Side-chain requirements of a minibinder against bacterial homoserine kinase

The site addressed here on bacterial homoserine kinase poses a problem of mixed chemistry. Its helices and loops present hydrophobic side chains among charged residues and exposed backbone groups, and a binder must cover the former without leaving the latter buried and unpaired.

The target sequence is: MDSIRVFAPATVANVACGFDIFGFAVTSPGDIITLTRRDEPGVVITDIIGDGGRLPREADRNTAGIAIQTYLRHIKRTDVGVEAVLQKQMPLGSGLGSSAASAVAGVYAINELLGRPLTTRQLIPFAMEGERIACGSAHADNVGPSLLGGFVVIRSYSPLDVIRINTPATLFCTLVHPDIEVNTKDARFILKNEVSLKNTITQMGNVAGLIAGLMSPDYDLISRSLVDVIIEPVRSILIPEFNEVKQAAVDNGALGCSISGSGPSMFALSRDAETAERVGAAMQQAFLSVGITSEAYVSEINREGPKVILK

The starting minibinder, of 71 residues, is: MTEQERKLEKYIEKVIRILRDVDGVENEDDFEELRRKLREAFERTKNNKGKEVYRFLQKVVIRQFKKIQTR

Modelled complex:
């Protein structure tokens, strides 16, 4: 195999009550990487499309480049040379798992190109290392669902224990990305490291309720469990018109609505595609009422994860 | 009072409530400084695009959280 193209999906992390421990993949948007073998050892990023020139092309500073390099070092194949073209199909700093998707695309592609010496699950640490080096922290709640597909629970970070769970056959995600930026480090900085016992107990109940609702399935239980009493109250101050956008989603039939990852994107879950589309339009109109344009993406939960693109 | 000014005051009170109720901040001088800085940022940018107004407000909020929480 001389060349490969791989799509890796965007993700919704946290999913209201599951800060740092929940995430799910969507079918759109995502990132595409094309790897081509070359004779000289090493990873060379020859182009990045859709980043506005903002991402580094040096492989040891790029999440995809680092993920591939870390993988190659681990399997003792630093003799391998590849050229990479990265196509970013989602905004940077958007709360859609952009850096995780790039890292996943890279490491999935190189593993496929070399005949799958490792399992897909074994690739998680390499994608996480790409995020840690390039972005300052590793987020399994974006990497996990982007790589494994579906809805993922991070039961533990040390040791890393990533669990994929079943979701209802009909469950739709609306993602709305307003045309603003939220720096991930700032979003984490404004969070306090301590939480009251009362809020901890409430959030644990919501976490348990959401998992139970997804696996039953029970849409009413999903709906009343999509509540974040710890993170959303604080981080929502970084998103214009947050309360109004959230209310627009709920008024139009969403099961629940909250911040995607660190934001500024927001997600909503709905029982069917028509509702998800209506919810997206309503959320966009709420942003537009204060002069903020946005992009909406509607999809089912992506159970497949990364995909080799055949041409 | 314009609709934009009413929304600004609601936003300011939301931020102060979070500092008080979630972060345990009790210093009323910190709250008054936050009000002043957010109102100043709004006045400097109110004739700009809504996106630019919000970017200034966001920067002020982040700066004030950093100042208060690192003291």
């Amino acid at each position: 195999m001389d060349s490969i193209r791989v799509f890796a999906p965007a993700t919704v992390a946290n999913v209201a009550c599951g800060f740092d421990i929940f995430g799910f993949a969507v079918t759109s948007p995502g990132d595409i990487i094309t790897l081509t073998r070359r004779d000289e050892p090493g990873v060379v990023i020859t182009d990045i499309i859709g980043d506005g020139g903002r991402l580094p092309r040096e492989a040891d500073r790029n999440t995809a480049g680092i993920a591939i390099q870390t993988y190659l070092r681990h399997i003792k194949r630093t003799d391998v040379g590849v050229e990479a073209v990265l196509q970013k199909q989602m905004p940077l700093g958007s709360g859609l798992g952009s850096s995780a998707a790039s890292a996943v695309a890279g490491v999935y592609a190189i593993n496929e190109l070399l005949g799958r010496p490792l399992t897909t699950r074994q690739l998680i640490p390499f994608a996480m290392e790409g995020e840690r080096i390039a972005c300052g922290s590793a987020h399994a709640d974006n990497v996990g669902p982007s790589l494994l597909g579906g809805f993922v629970v991070i039961r533990s970070y040390s040791p890393l224990d990533v669990i994929r769970i079943n979701t209802p056959a009909t469950l739709f995600c609306t993602l709305v990305h307003p045309d603003i930026e939220v720096n991930t480090k700032d979003a984490r900085f404004i969070l306090k490291n301590e939480v009251s016992l009362k809020n901890t107990i409430t959030q644990m109940g919501n976490v348990a309720g959401l998992i139970a609702g997804l696996m039953s399935p029970d849409y009413d239980l999903i709906s009343r469990s999509l509540v974040d009493v710890i993170i959303e109250p604080v981080r929502s101050i970084l998103i214009p018109e947050f309360n109004e956008v959230k209310q627009a989603a709920v008024d139009n039939g969403a099961l629940g609505c909250s911040i995607s990852g660190s934001g500024p994107s927001m997600f909503a879950l709905s029982r069917d595609a028509e509702t998800a589309e209506r919810v997206g339009a309503a959320m966009q109109q709420a942003f537009l009422s204060v002069g903020i344009t946005s992009e909406a993406y509607v999809s089912e939960i992506n159970r497949e994860g990364p995909k080799v693109i055949l041409k | 009072m314009t609709e934009q000014e009413r929304k600004l005051e609601k936003y300011i009170e939301k931020v102060i409530r979070i500092l008080r109720d979630v972060d345990g901040v009790e210093n009323e001088d910190d709250f008054e400084e936050l009000r002043r800085k957010l109102r100043e940022a709004f006045e400097r940018t109110k004739n700009n695009k809504g996106k630019e107004v919000y970017r200034f407000l966001q920067k002020v909020v982040i700066r004030q959280f950093k100042k208060i929480q690192t003291r």

All structures and outcomes are computed rather than measured, with each mutation judged from a model's assessment of the interface. Every round is compared with the baseline, the best design up to that point. Residues numbered above 71 belong to the target, and all others named here belong to the binder.

The first round changes lysine 7 to glycine and valine 22 to leucine. Lys7, in helix 1, forms a salt bridge with the target's Glu241, while Val22, in a loop, rests on Val234. The variant ranks worse. Gly7 has no lasting contact, Leu22 shifts to Lys192, and Gln58 loses a hydrogen bond. Glycine's poor helix propensity may contribute, although the two effects cannot be separated.

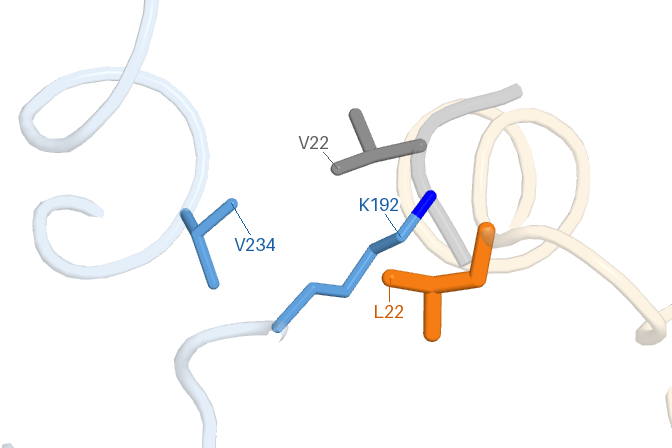
Valine 22 to leucine near Lys192 and Val234, with the old side chain gray, the new one orange and target residues blue. Throughout, dashed lines are the polar contacts of just the one model drawn; the text goes by what most predictions agree on, which may be fewer bonds.

Round two changes lysine 14 to leucine and glutamine 58 to leucine. Lys14 hydrogen-bonds to Ser236 and lies against Ile237, and Gln58, in helix 3, bonds to the backbone of Glu181 and Leu238. The predicted effect is strongly negative, and the binder cannot be placed reliably. Leucine side chains cannot form these hydrogen bonds, which is a plausible cause.

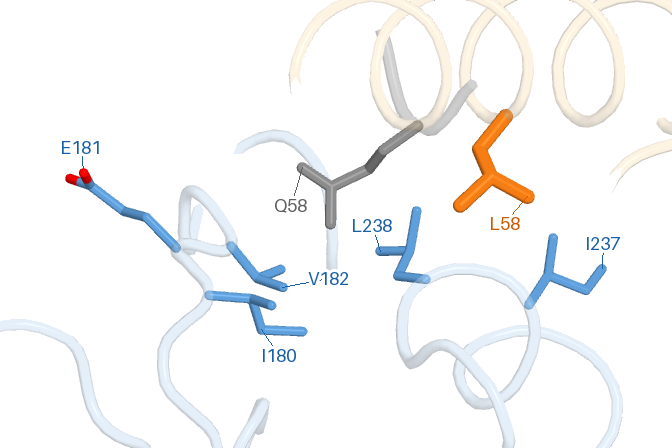
Glutamine 58 to leucine, with the target's Glu181, Leu238 and neighbouring residues.

In round three, the mutations are tyrosine 54 to valine and glutamine 58 to tryptophan. Tyr54, a turn from Gln58 and its backbone bonds, touches Ile180, Leu238, Ile239 and Pro240 and hydrogen-bonds to the backbone of residues 237 to 239. This pair ranks far worse and yields no dependable pose. Valine is probably too small for its site, tryptophan too large, or both.

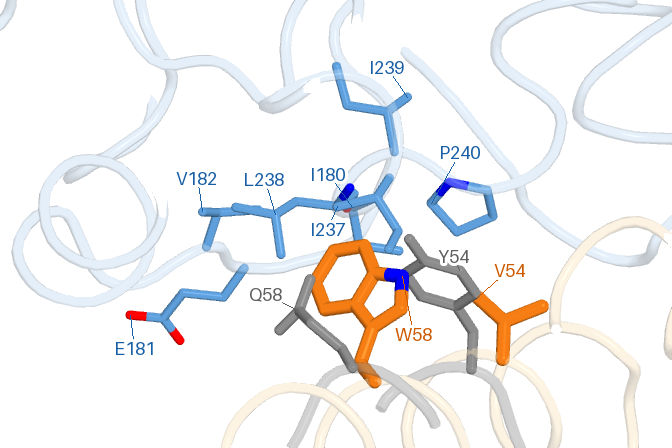
Tyrosine 54 to valine and glutamine 58 to tryptophan, beside target residues 180 to 182 and 237 to 240.

Round four changes lysine 14 to phenylalanine and valine 61 to glutamate. Both original residues contact Ile237, from helices 1 and 3 respectively, and Lys14 also bonds to Ser236. The combination is predicted to be very harmful, leaving the binder's position uncertain. A carboxylate against isoleucine is likely costly, as may be the loss of lysine's hydrogen bond.

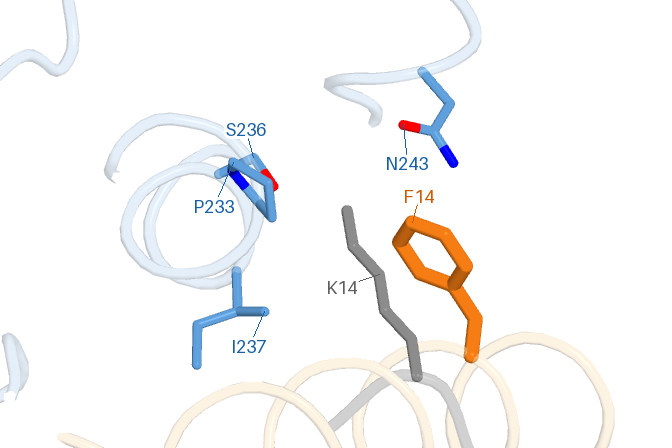
Lysine 14 to phenylalanine among the target's Pro233, Ser236, Ile237 and Asn243.

Round five makes a single mutation, lysine 51 to arginine, where helix 3 packs against Asp179 and forms a salt bridge with it. The design ranks far worse. Arg51 keeps the salt bridge but not the packing, while Lys14 leaves Ile237 and Gln58 loses its bond to Glu181. The larger side chain may displace the binder, but these changes hardly explain so large an effect.

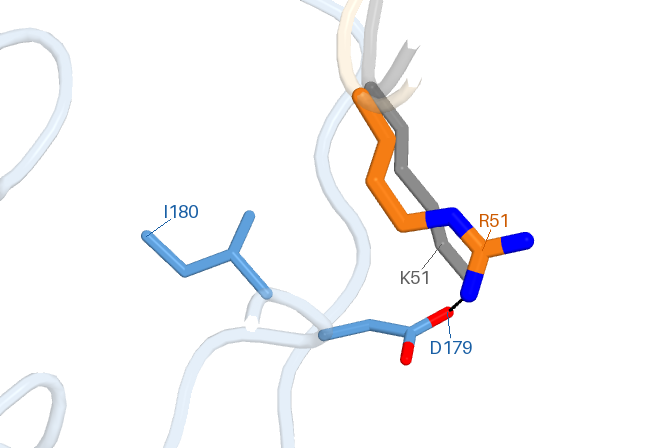
Lysine 51 to arginine beside the target's Asp179 and Ile180.

Round six combines tyrosine 11 to valine with lysine 66 to valine. Tyr11, in helix 1, lies on Ile237 and hydrogen-bonds to its backbone, and Lys66, in helix 3, pairs with Asp186 and touches Phe189. A large negative effect is predicted, with no trustworthy model of the complex. Valine presumably lacks the reach and polarity to replace one or both.

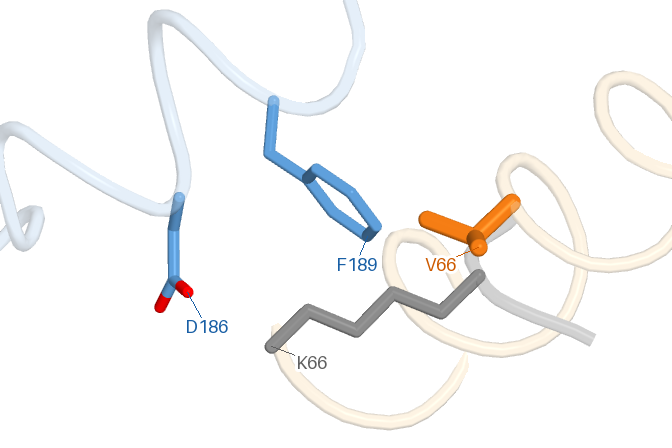
Lysine 66 to valine near the target's Asp186 and Phe189.

Round seven changes glutamine 69 to tyrosine near the end of helix 3, where Gln69 only grazes Phe189 and Ile190. The mutation is predicted to be harmless but brings no gain, so the starting design remains the baseline. Tyr69 brushes the same residues and Lys192, perhaps too lightly to matter.

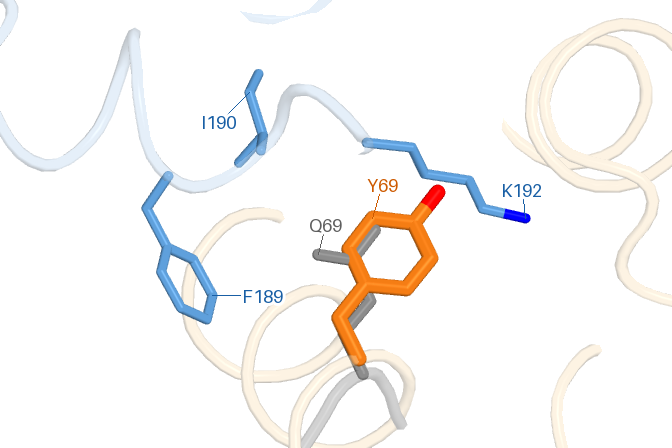
Glutamine 69 to tyrosine near the target's Phe189, Ile190 and Lys192.

Round eight changes lysine 7 to arginine and tyrosine 54 to phenylalanine. Lys7 pairs with Glu241, and Tyr54 combines ring packing with hydrogen bonds to the target backbone. The variant ranks better and becomes the baseline. Arg7 rests on Val290 in place of the salt bridge, and Phe54 keeps all four packing partners without the hydrogen bonds. The hydroxyl thus appears dispensable, although neither mutation can be credited alone.

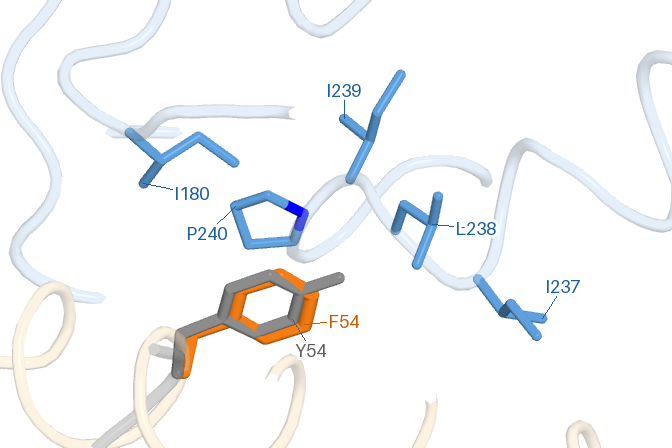
Tyrosine 54 to phenylalanine, with the target's Ile180 and residues 237 to 240.

Round nine changes isoleucine 18 to valine, at a helix 1 position that touches Val234 and Ile237 in the baseline. The predicted effect is positive, and the mutation is carried forward. Val18 contacts only Val234. A smaller side chain may let the helix settle more comfortably, but the contacts alone do not explain the gain.

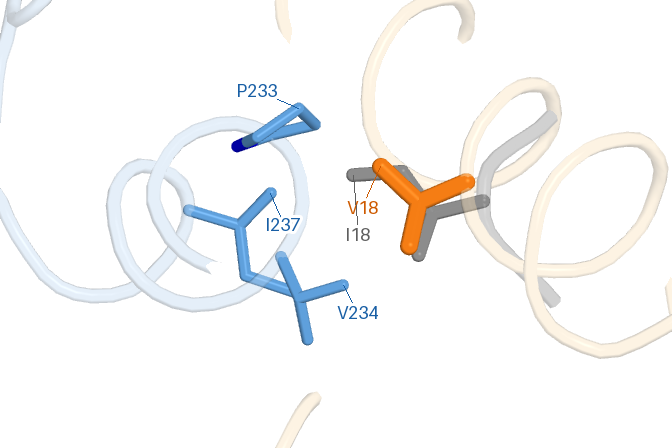
Isoleucine 18 to valine beside the target's Pro233, Val234 and Ile237.

In round ten, isoleucine 62 to threonine alters a helix 3 residue lying against Asp186 and Leu238. The result ranks worse. Thr62 retains Asp186 but loses Leu238, and Phe54 parts from Ile180. Despite new contacts elsewhere, the shorter, more polar side chain probably covers the target's leucine less well.

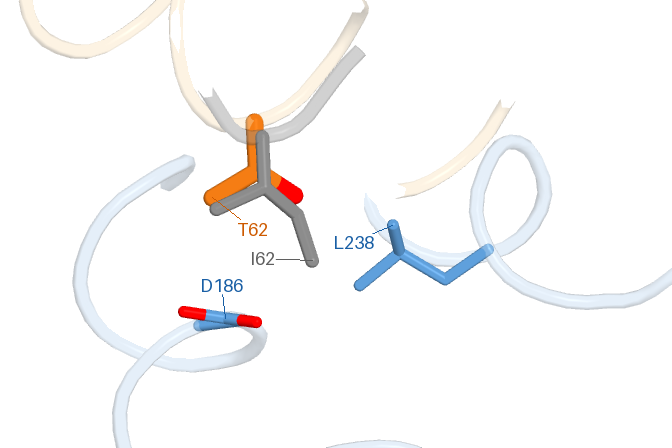
Isoleucine 62 to threonine with the target's Asp186 and Leu238.

Round eleven changes tyrosine 11 to serine and glutamine 69 to tyrosine. Tyr11 holds Ile237 by packing and a hydrogen bond, whereas Gln69 skims Phe189, Ile190 and Lys192. Together the mutations are predicted to be very harmful. Tyr69 lies against Ile190 and Lys192, but Ser11 makes no stable contact. Since Tyr69 alone is neutral on an earlier baseline, the loss of Tyr11 is the likelier cause.

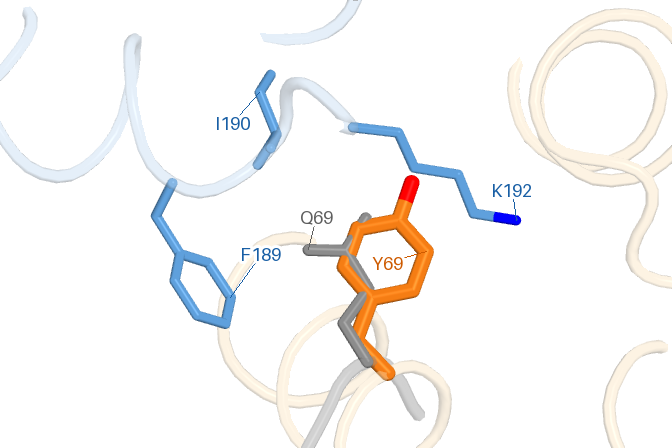
Glutamine 69 to tyrosine, drawn with the target's Phe189, Ile190 and Lys192.

Round twelve pairs tyrosine 11 to asparagine with lysine 66 to arginine. Tyr11 again starts on Ile237, and Lys66 on Asp186 and Phe189. The design ranks far worse, and its placement is unresolved. Arginine preserves the charge, so the missing ring at position 11 is the more probable cause, though it is not isolated.

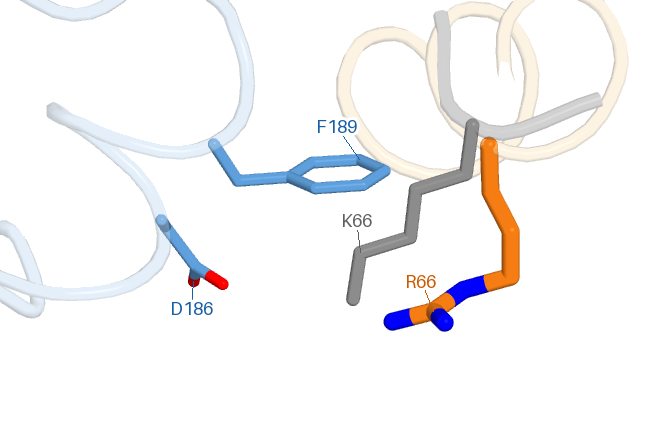
Lysine 66 to arginine near the target's Asp186 and Phe189.

Round thirteen changes valine 61 to lysine, replacing a side chain that sits against Ile237. The predicted effect is strongly negative, and no reliable pose emerges. Together with the glutamate variant of round four, this suggests that the hydrophobic contact accommodates neither charge.

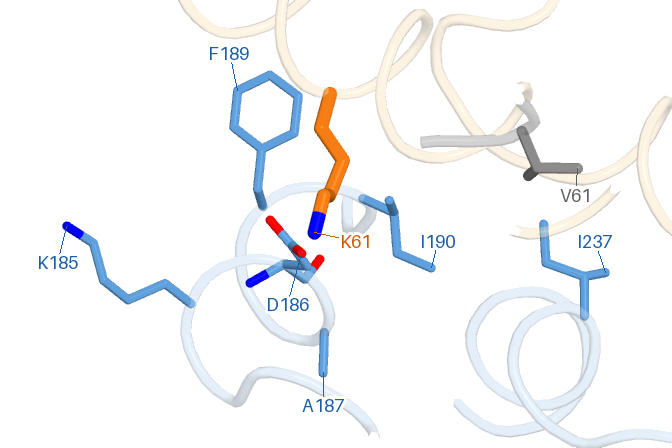
Valine 61 to lysine, with target residues including Asp186, Phe189, Ile190 and Ile237.

Round fourteen changes lysine 51 to serine and glutamine 69 to leucine. Lys51 packs and pairs with Asp179, while Gln69 lightly meets Phe189, Ile190 and Lys192. The pair is predicted to be helpful and enters the baseline. Ser51 still touches Asp179, Leu69 settles on Phe189, Val18 reaches Ile237, and Asp21 gains a salt bridge with Lys192. Less bulk at position 51 or added hydrophobic contact at 69 could account for the improvement.

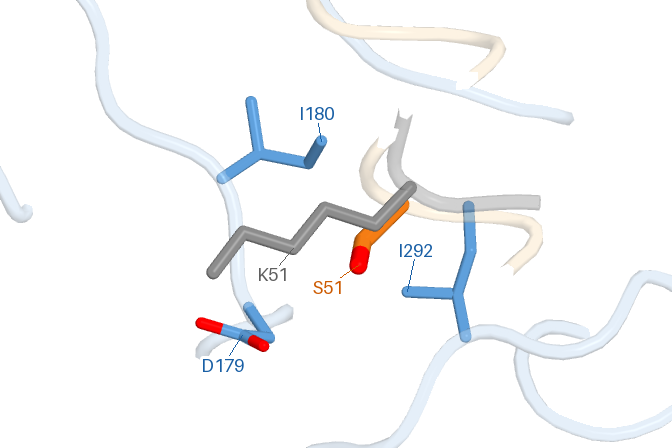
Lysine 51 to serine beside the target's Asp179, Ile180 and Ile292.

Round fifteen changes phenylalanine 65 to isoleucine and leucine 69 to tyrosine. In helix 3, Phe65 spans Ile190 and Ile237, and Leu69 covers Phe189. This variant ranks worse. Ile65 reaches only Ile190, Tyr69 lies on Ile190 and Lys192, and the Asp21 salt bridge disappears. Reduced coverage of Ile237 and Phe189 may be responsible, with each mutation's share unknown.

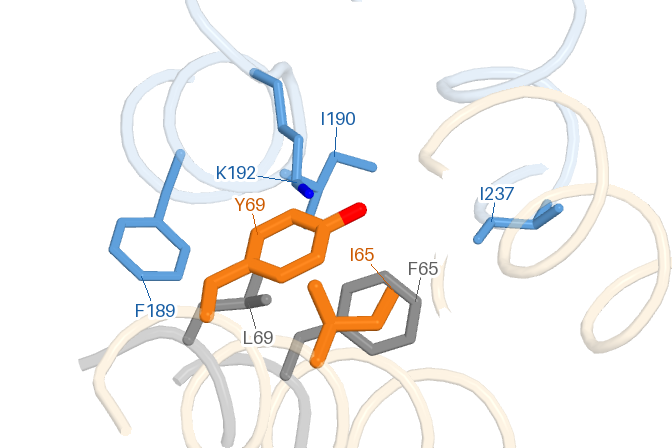
Phenylalanine 65 to isoleucine and leucine 69 to tyrosine, with the target's Phe189, Ile190, Lys192 and Ile237.

The best design overall is that of round fourteen, carrying Arg7, Val18, Ser51, Phe54 and Leu69. It ranks far better than the start, and its interface is predicted with confidence.

Its sequence is: MTEQERRLEKYIEKVIRVLRDVDGVENEDDFEELRRKLREAFERTKNNKGSEVFRFLQKVVIRQFKKILTR

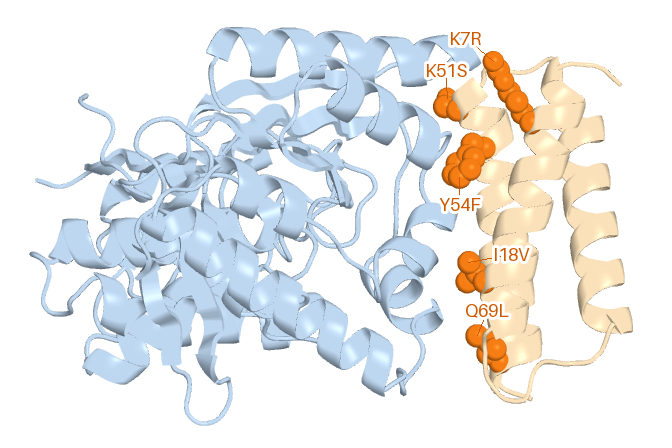
The final complex, with the target pale blue, the binder pale orange and side chains that differ from the start as orange spheres.

The predictions favor a binder that surrounds the target's Ile237 with Tyr11, Lys14, Val15, Val18, Val61 and Phe65, using aromatic rings at 11 and 65 and small hydrophobic side chains at 18 and 61. Nonpolar coverage extends through Phe54 on the loop around Ile239, Ile62 on Leu238, and Leu69 on Phe189. The preferred designs also retain hydrogen bonds from Lys14 and Gln58 and a salt bridge from Lys66, although these positions are varied only in paired mutations. The salt bridges from positions 7 and 51 appear expendable. The predictions argue against charge at 61, arginine at 51, threonine at 62 and, on the evidence of paired mutations, small residues at 11 or hydrophobic replacements at 14 and 58.